The target is a DUF551 domain-containing protein from Acinetobacter.

Target sequence: MMVNERNSFAAFLKTKGIVKIDWNSLGVITNVVREAGCSLGYNDLELMQEVWEAKTQAMPTWISVKDEEPPADTMVLICWSESPDIQPEIDYMTCDEDLNHFWANYDNDPPSHWMYFHKVPKESGAEQ

Starting minibinder: QAEEIVEEYINEANMTWEEWIEYLMYRMMERLLERIRRGGPGSEQAREMLEMLLEMLRAMRAQ

Backbone model:
Amino acid sequence: MMVNERNSFAAFLKTKGIVKIDWNSLGVITNVVREAGCSLGYNDLELMQEVWEAKTQAMPTWISVKDEEPPADTMVLICWSESPDIQPEIDYMTCDEDLNHFWANYDNDPPSHWMYFHKVPKESGAEQ
Amino acid sequence: QAEEIVEEYINEANMTWEEWIEYLMYRMMERLLERIRRGGPGSEQAREMLEMLLEMLRAMRAQ
């Protein structure tokens, strides 16, 4: 877990009664100081850390379709920046025989931004 | 479940990225299956996209 993430996680934990938390270089929690009445144990904190890391690491940066279109026939997450109340969806951009690009499901309401949402089984394909 | 909560403004209530993505992947799977059942143009591509989606789901569940 990166140092920036540790600081924000520690700040969240203060709202839950954790005064201090320390980690070793492997990211394992090594010390915890609790307020009176706080019953969170090491197992609780380790689970909360796993959830926090999953939430933080799984939110990559939105890419504007105007700046860069997604690769064709690739599942991507899409959103509408001017309608933030609309939950993002998964779609893919494809090409017809006339080389026109269109969204498979949202061509009538094209998204403003997209991003990769899950790495294909490993970057550079050499995950062995 | 009397109350199944899968809404955008409950997202501030800490659904994990992976839980949310999996939900959206199942929505896309339904769309792909319907396109495959209909047949015709695009059904072969929908099969290819479905295979990719299933691979992603397997990878997520293996962790």

No binder here was made or tested; its structures and binding effects are all predictions.

We began with I21Q/M60Q. The binder's I21, on helix 2, rested against target L77 and F117, while M60, on helix 3, had no lasting partner. The design scored far below the start, and no reliable binding pose emerged. A polar amide probably suited that hydrophobic patch poorly, although the two edits were not separated.

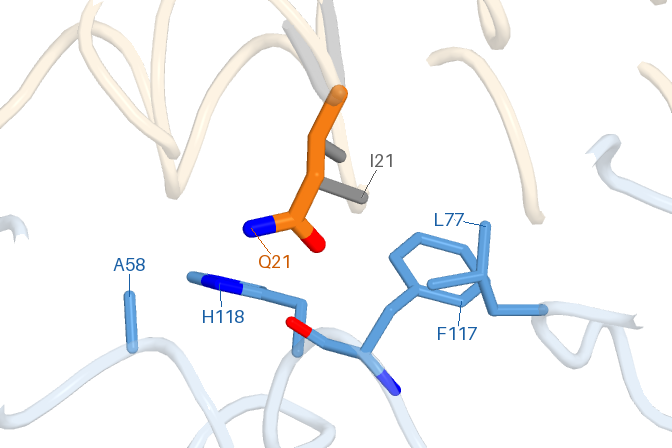
I21Q is shown near target L77, F117 and H118, with the old side chain gray, the new one orange and target residues blue. Dashes in these pictures mark polar contacts in a single prediction; the text follows the consensus of the predictions, so the two can differ.

Next came M25L/M28F/M49I. M25 touched target I90 and F117, M28 lay across target M75, I90, D91 and Y92, and M49 met target D73, M75 and Y92. This was a much poorer predicted binder, with no dependable pose. Exchanging three flexible methionines for branched or rigid side chains may have spoiled their joint fit.

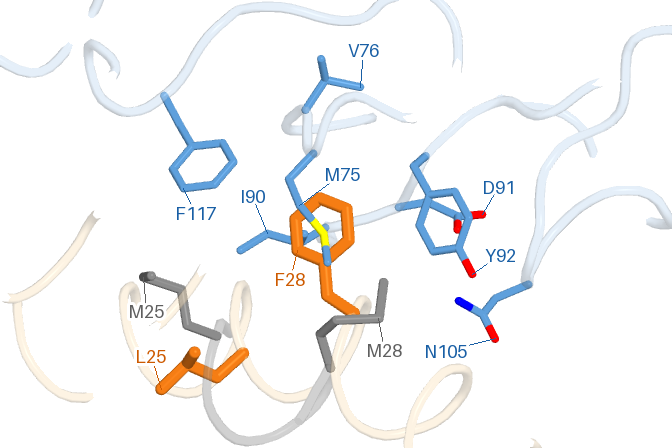
M28F and M25L are shown with target M75, I90, Y92 and F117.

In E8R/L32F/R35E, the binder's E8 had no regular target contact, L32 grazed target M75 and Y92, and R35 hydrogen-bonded to that tyrosine. The combination was predicted to be severely damaging, and its placement was uncertain. Added bulk or reversed charge near target Y92 could have been responsible.

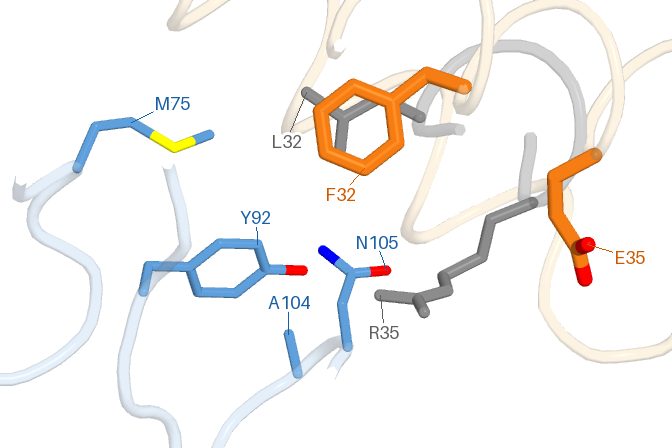
L32F and R35E are shown with target M75, Y92, A104 and N105.

L24I/E55Y changed a helix 2 leucine lying on target E89 and I90, along with a glutamate that had no stable partner. It was expected to reduce affinity sharply, and the model could not place it with confidence. Isoleucine branches closer to the backbone than leucine and may have fitted badly, though the tyrosine could also have mattered.

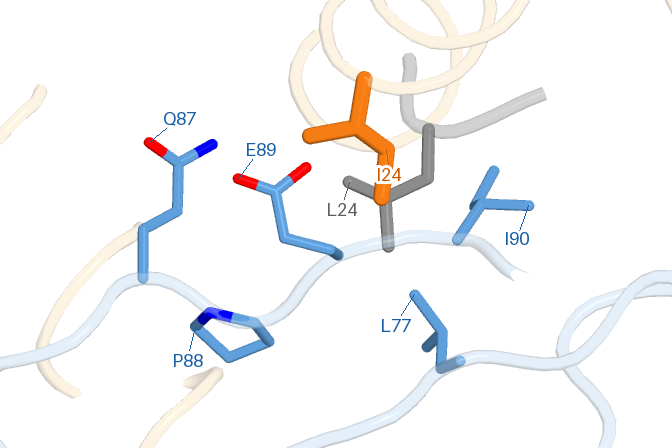
L24I is shown with target P88, E89 and I90.

With E8Q/Q45S/M56Y we returned to E8 and altered two helix 3 residues: Q45, hydrogen-bonded to target D73, and M56, nestled against target M75 and F117. The design was inferior by the score and lacked a convincing pose, so the start remained our working design. Serine may have been too short to reach the aspartate, or tyrosine too bulky for the methionine's place.

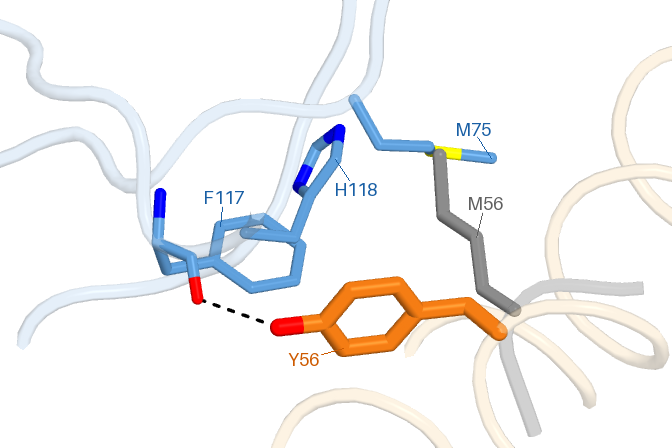
M56Y is shown with target M75, F117 and H118.

W17Y/M52R replaced a helix 2 tryptophan resting on target L77, M115 and F117, and a helix 3 methionine that only brushed target D73 and M75. It was a better predicted binder and became the working design. Y17 lay against target H118 and hydrogen-bonded to it, including its backbone. R52 bonded to the backbone of target D73 and formed a salt bridge with target E123, while binder L53 settled onto target M75. Both new side chains could donate hydrogen bonds to these target loops, so either may have helped.

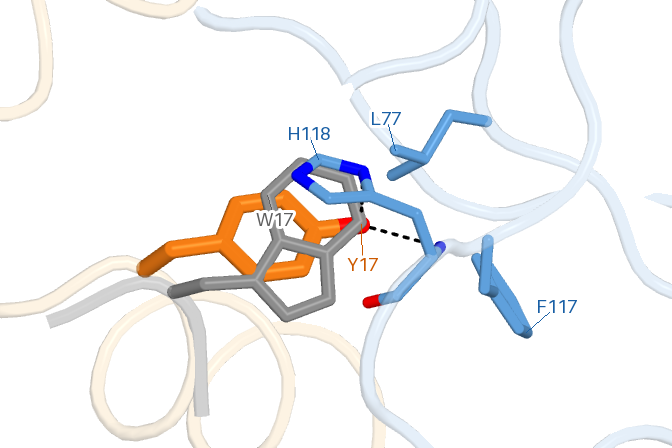
W17Y is shown with target L77, F117 and H118.

Then came Y9W/M28F/Q45M. On helix 1, Y9 touched and hydrogen-bonded to target Q87; M28 still spanned target M75, I90, D91 and Y92; and Q45 leaned on target D73. The edits were expected to enhance affinity, and we carried all three forward. W9 spread over target I86, Q87 and P88, F28 covered target M75, I90 and Y92, and M45 reached both target D73 and Y92. Binder L24 also picked up target P88. Broader nonpolar contact was a plausible reason. Phenylalanine could evidently fit at 28, so the earlier result with M25L/M28F/M49I probably reflected its companions or its context.

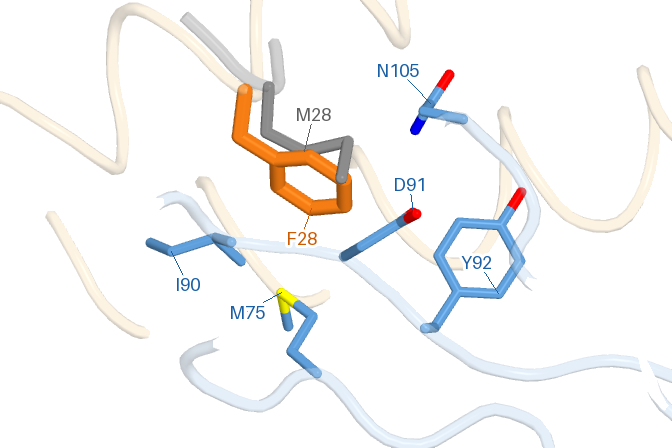
M28F is shown with target M75, I90, D91 and Y92.

L24F/G42L enlarged L24, now seated on target Q87, P88 and I90, and G42, which skimmed target Y92. The design scored far below the working design and gave no trustworthy pose. Crowding at either position was possible, as was the loss of a glycine's backbone freedom.

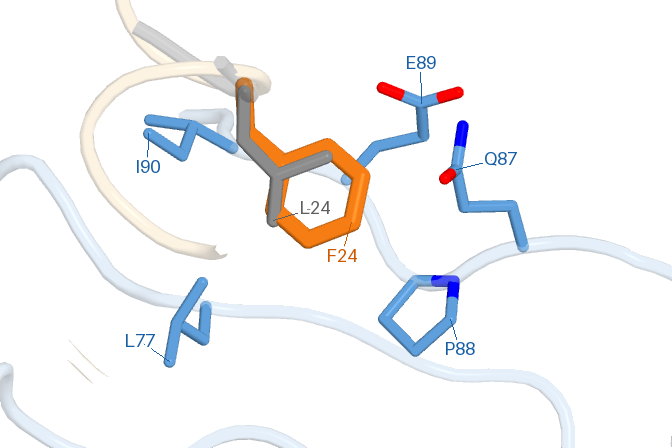
L24F is shown with target Q87, P88 and I90.

R31K/M45L made two conservative edits. R31, on helix 2, formed a salt bridge with target E89, touched target N105 and Y106, and hydrogen-bonded to the latter; M45 lay on target D73 and Y92. The pair was predicted to be tolerated, with no clear gain, and was not kept. K31 stayed against target N105 and Y106 without the polar bonds, and L45 retained the methionine's partners. Arginine's bonds therefore seemed dispensable.

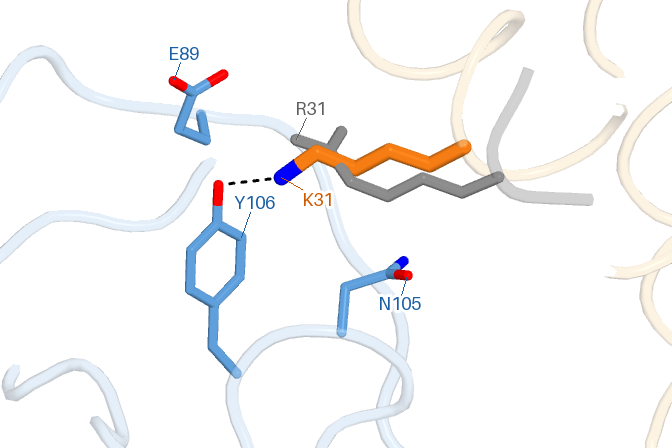
R31K is shown with target E89, N105 and Y106.

In E3L/F28Y, the binder's E3 touched target W62, and F28 sat on target M75, I90 and Y92. This design was far inferior by the score. L3 held no lasting contact, while Y28 hydrogen-bonded to target N105 and touched target D91 in place of Y92. Binder R31 lost target N105, and M60 lost target P121. The hydroxyl may have drawn the ring out of a good nonpolar seat, though E3L could have contributed.

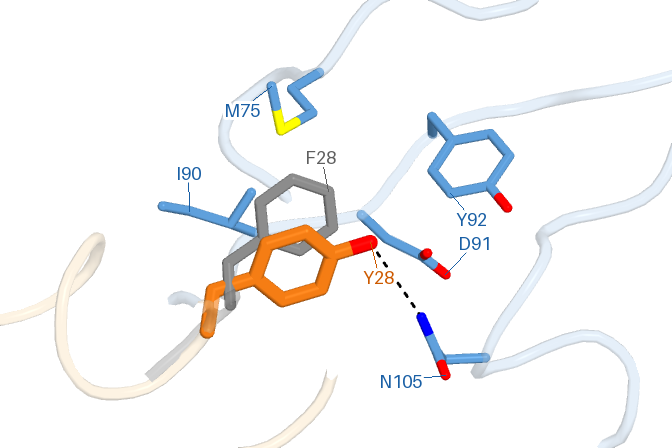
F28Y is shown with target M75, I90, Y92 and N105.

E7S/L24K/R31Q combined an edit at E7, then without a steady partner, with edits at L24, on target Q87, P88 and I90, and R31, beside target E89, N105 and Y106. It scored about level with the working design, which stayed in place. In a shifted pose, K24 still lay on target Q87 and I90, hydrogen-bonded to Q87 and the P88 backbone, and formed a salt bridge with E89. Q31 hydrogen-bonded to target N105 and Y106, and S7 found no partner. These bonds may have offset contacts lost by binder E3, V6 and Y17.

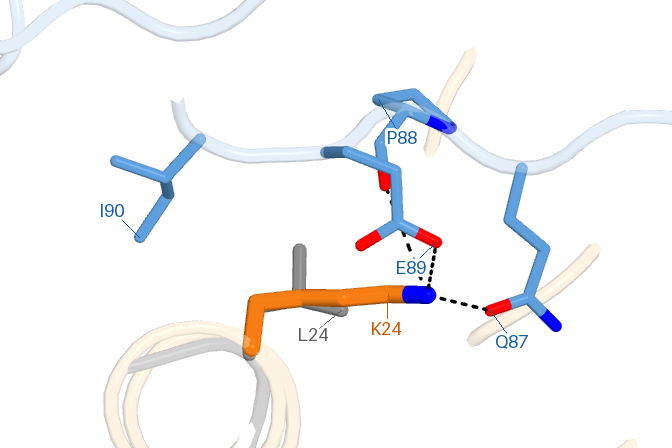
L24K is shown with target Q87, P88, E89 and I90.

I10P/L24P/R52I changed I10, which had no regular target contact, the same L24, and R52, bonded to the backbone of target D73. The set was predicted to be highly damaging. The binder moved, with P10 meeting target W62, C79 and P84, P24 meeting target P88, E89 and I90, and I52 touching target M75 without the hydrogen bond. Proline cannot donate a backbone hydrogen bond, so strain in two helices probably outweighed the new contacts.

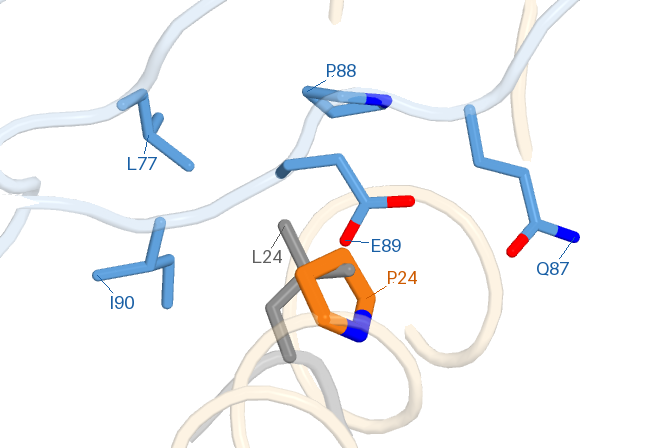
L24P is shown with target P88, E89 and I90.

A2I/R31K paired the lysine edit near target E89, N105 and Y106 with one at the start of helix 1, where A2 touched target W62 and bonded to it through the backbone. The design was superior by the score and became the working design. I2 preserved that bond and extended across target W62, C79, S81 and H113. K31 again lay on target N105 and Y106, and binder W9 gained target D85. Since R31K had appeared in a neutral pair, the isoleucine's fuller packing was the likelier cause, though it was not tried alone.

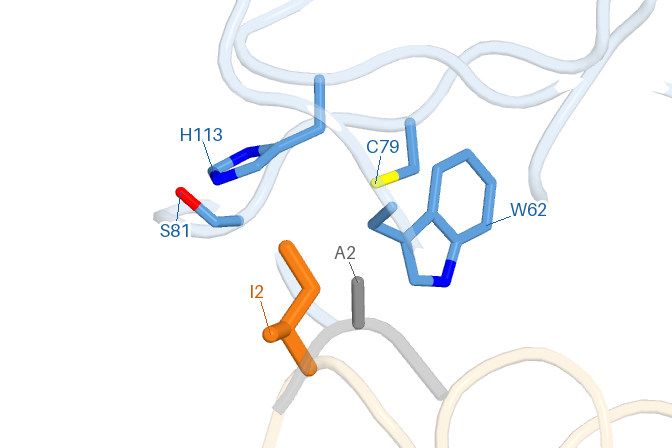
A2I is shown with target W62, C79, S81 and H113.

L24Q/A59E put polar side chains in place of L24, on target Q87, P88 and I90, and A59, which grazed target P121 from helix 3. It was expected to reduce affinity. Q24 hydrogen-bonded to target Q87 and kept I90 but left P88, and E59 paired with target K119. Meanwhile, binder R27 lost its salt bridge to target E89, and K31 left target N105 and Y106. The new polar bonds apparently did not repay this loosening along helix 2.

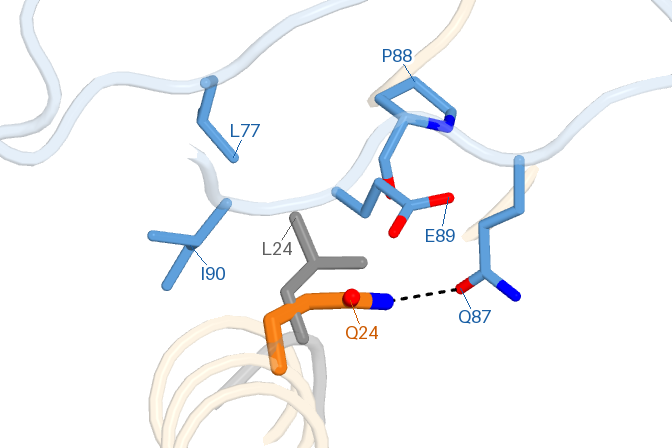
L24Q is shown with target Q87, P88, E89 and I90.

In E19Q/W20F/L54E, only W20 had a consistent partner, target P88. Predicted affinity was essentially unchanged, and the edits were not adopted. F20 merely brushed target Q87 and P88, and Q19 and E54 stayed free of the target. Either the large ring mattered little, or new contacts compensated, including binder I21 with target F117 and binder Y23 with target Q87.

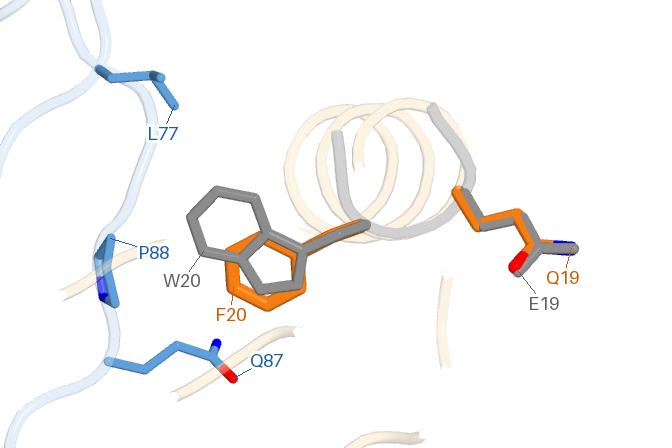
W20F and E19Q are shown with target L77, Q87 and P88.

W20F/L24Q then changed both helix 2 residues resting on target P88. This was a poorer predicted binder. F20 touched that proline, while Q24 hydrogen-bonded to its backbone and to target Q87, and kept target I90. Binder R27 again lost target E89, although K31 now paired with it. Because W20F had been tolerated in other company, the glutamine was the stronger suspect.

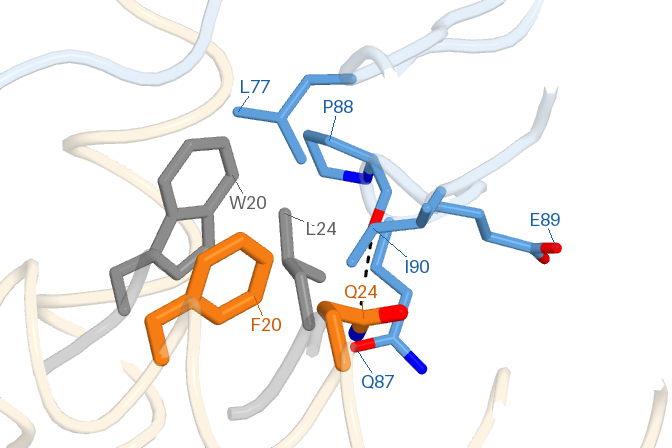
L24Q and W20F are shown with target Q87, P88 and I90.

E7Q/L24Q joined that leucine edit to one at E7, which in the working design hydrogen-bonded to target S8. The result scored below the working design. Q7 lost the bond, Q24 again met target Q87 and I90, and the salt bridge from binder R27 to target E89 vanished once more. Glutamine perhaps offered neither leucine's nonpolar surface nor the charge that had let lysine engage target E89.

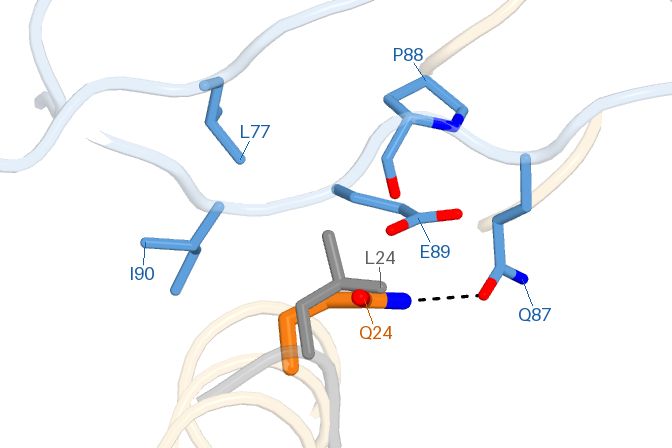
L24Q is shown with target Q87, P88, E89 and I90.

E4S/L32N/A59E changed residues with little hold on the target: E4 had no steady contact, L32 skimmed target Y92, and A59 skimmed target P121. The combination was predicted to be damaging. S4 and E59 found no lasting partners, N32 only grazed target Y92 and N105, and binder M56 lost target M75. The contacts offered no clear explanation, though serine and asparagine favor helices less than the residues they replaced.

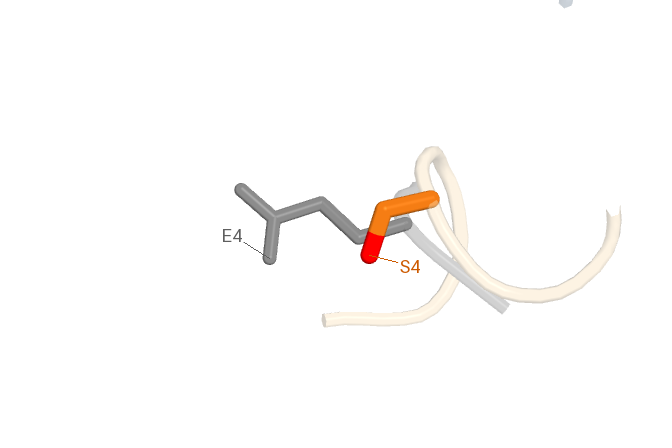
E4S is shown, with no target residue close enough to be drawn.

E7Q/A59E combined the edits at the glutamate bonded to target S8 and the alanine near target P121. It was inferior by the score. Neither new side chain held a contact, and the pose shifted, parting binder I5 from target P88 and Y17 from target H118. Serine at 7 had been tolerated earlier, whereas every design with E59 scored lower, which pointed tentatively to A59E.

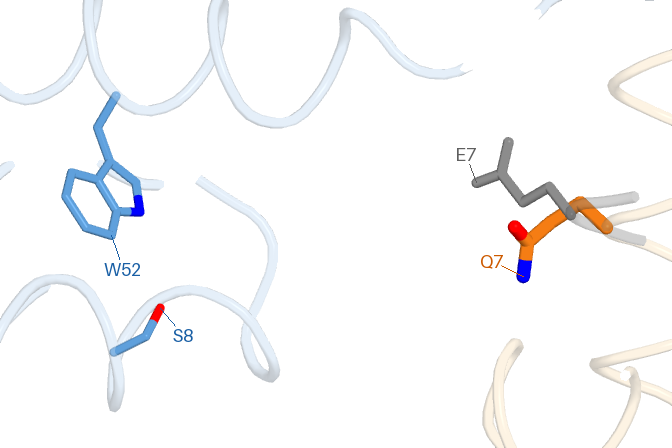
E7Q is shown with target S8 and W52.

The best design overall carried A2I/Y9W/W17Y/M28F/R31K/Q45M/M52R. It was a far better predicted binder than the start, with a confidently modelled interface.

Its sequence: QIEEIVEEWINEANMTYEEWIEYLMYRFMEKLLERIRRGGPGSEMAREMLERLLEMLRAMRAQ

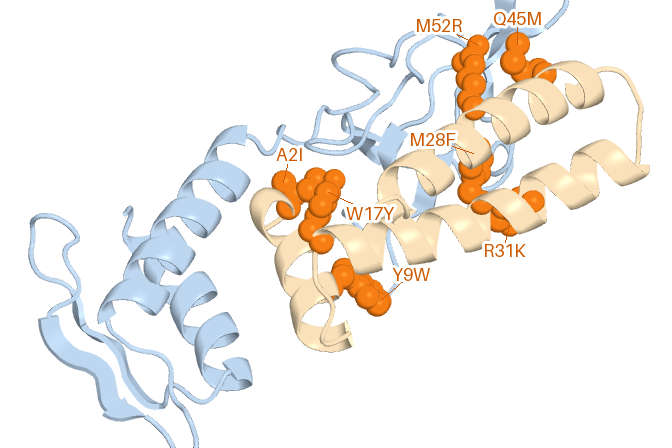
The whole complex is shown with the target pale blue, the binder pale orange and side chains that differ from the start as orange spheres.

The predictions favored a broad, mostly nonpolar interface drawing on all three binder helices, although edits came in groups and individual credit remained uncertain. On helix 1, they favored isoleucine at 2 against target W62, C79, S81 and H113, and tryptophan at 9 over target residues 85 to 88. On helix 2, they favored tyrosine at 17 beside target H118, hydrophobic I21 and M25 on target L77 and I90, leucine at 24, and phenylalanine at 28 across target M75, I90 and Y92. Lysine was tolerated at 24 when it could pair with target E89, and position 31 accepted several long polar side chains near target N105 and Y106.

On helix 3, the predictions favored flexible nonpolar side chains at 45, 49 and 56, against target D73, Y92, M75 and F117. Arginines supplied polar links, from binder 52 to the backbone of target D73 and from binder 27 to target E89. The designs that scored lower suggested avoiding prolines within helices, glutamine at 21, tyrosine at 28 or 56, glutamate at 59, and glutamine, isoleucine or phenylalanine at 24. A new hydrogen bond often failed to raise predicted affinity when it came at the cost of existing packing.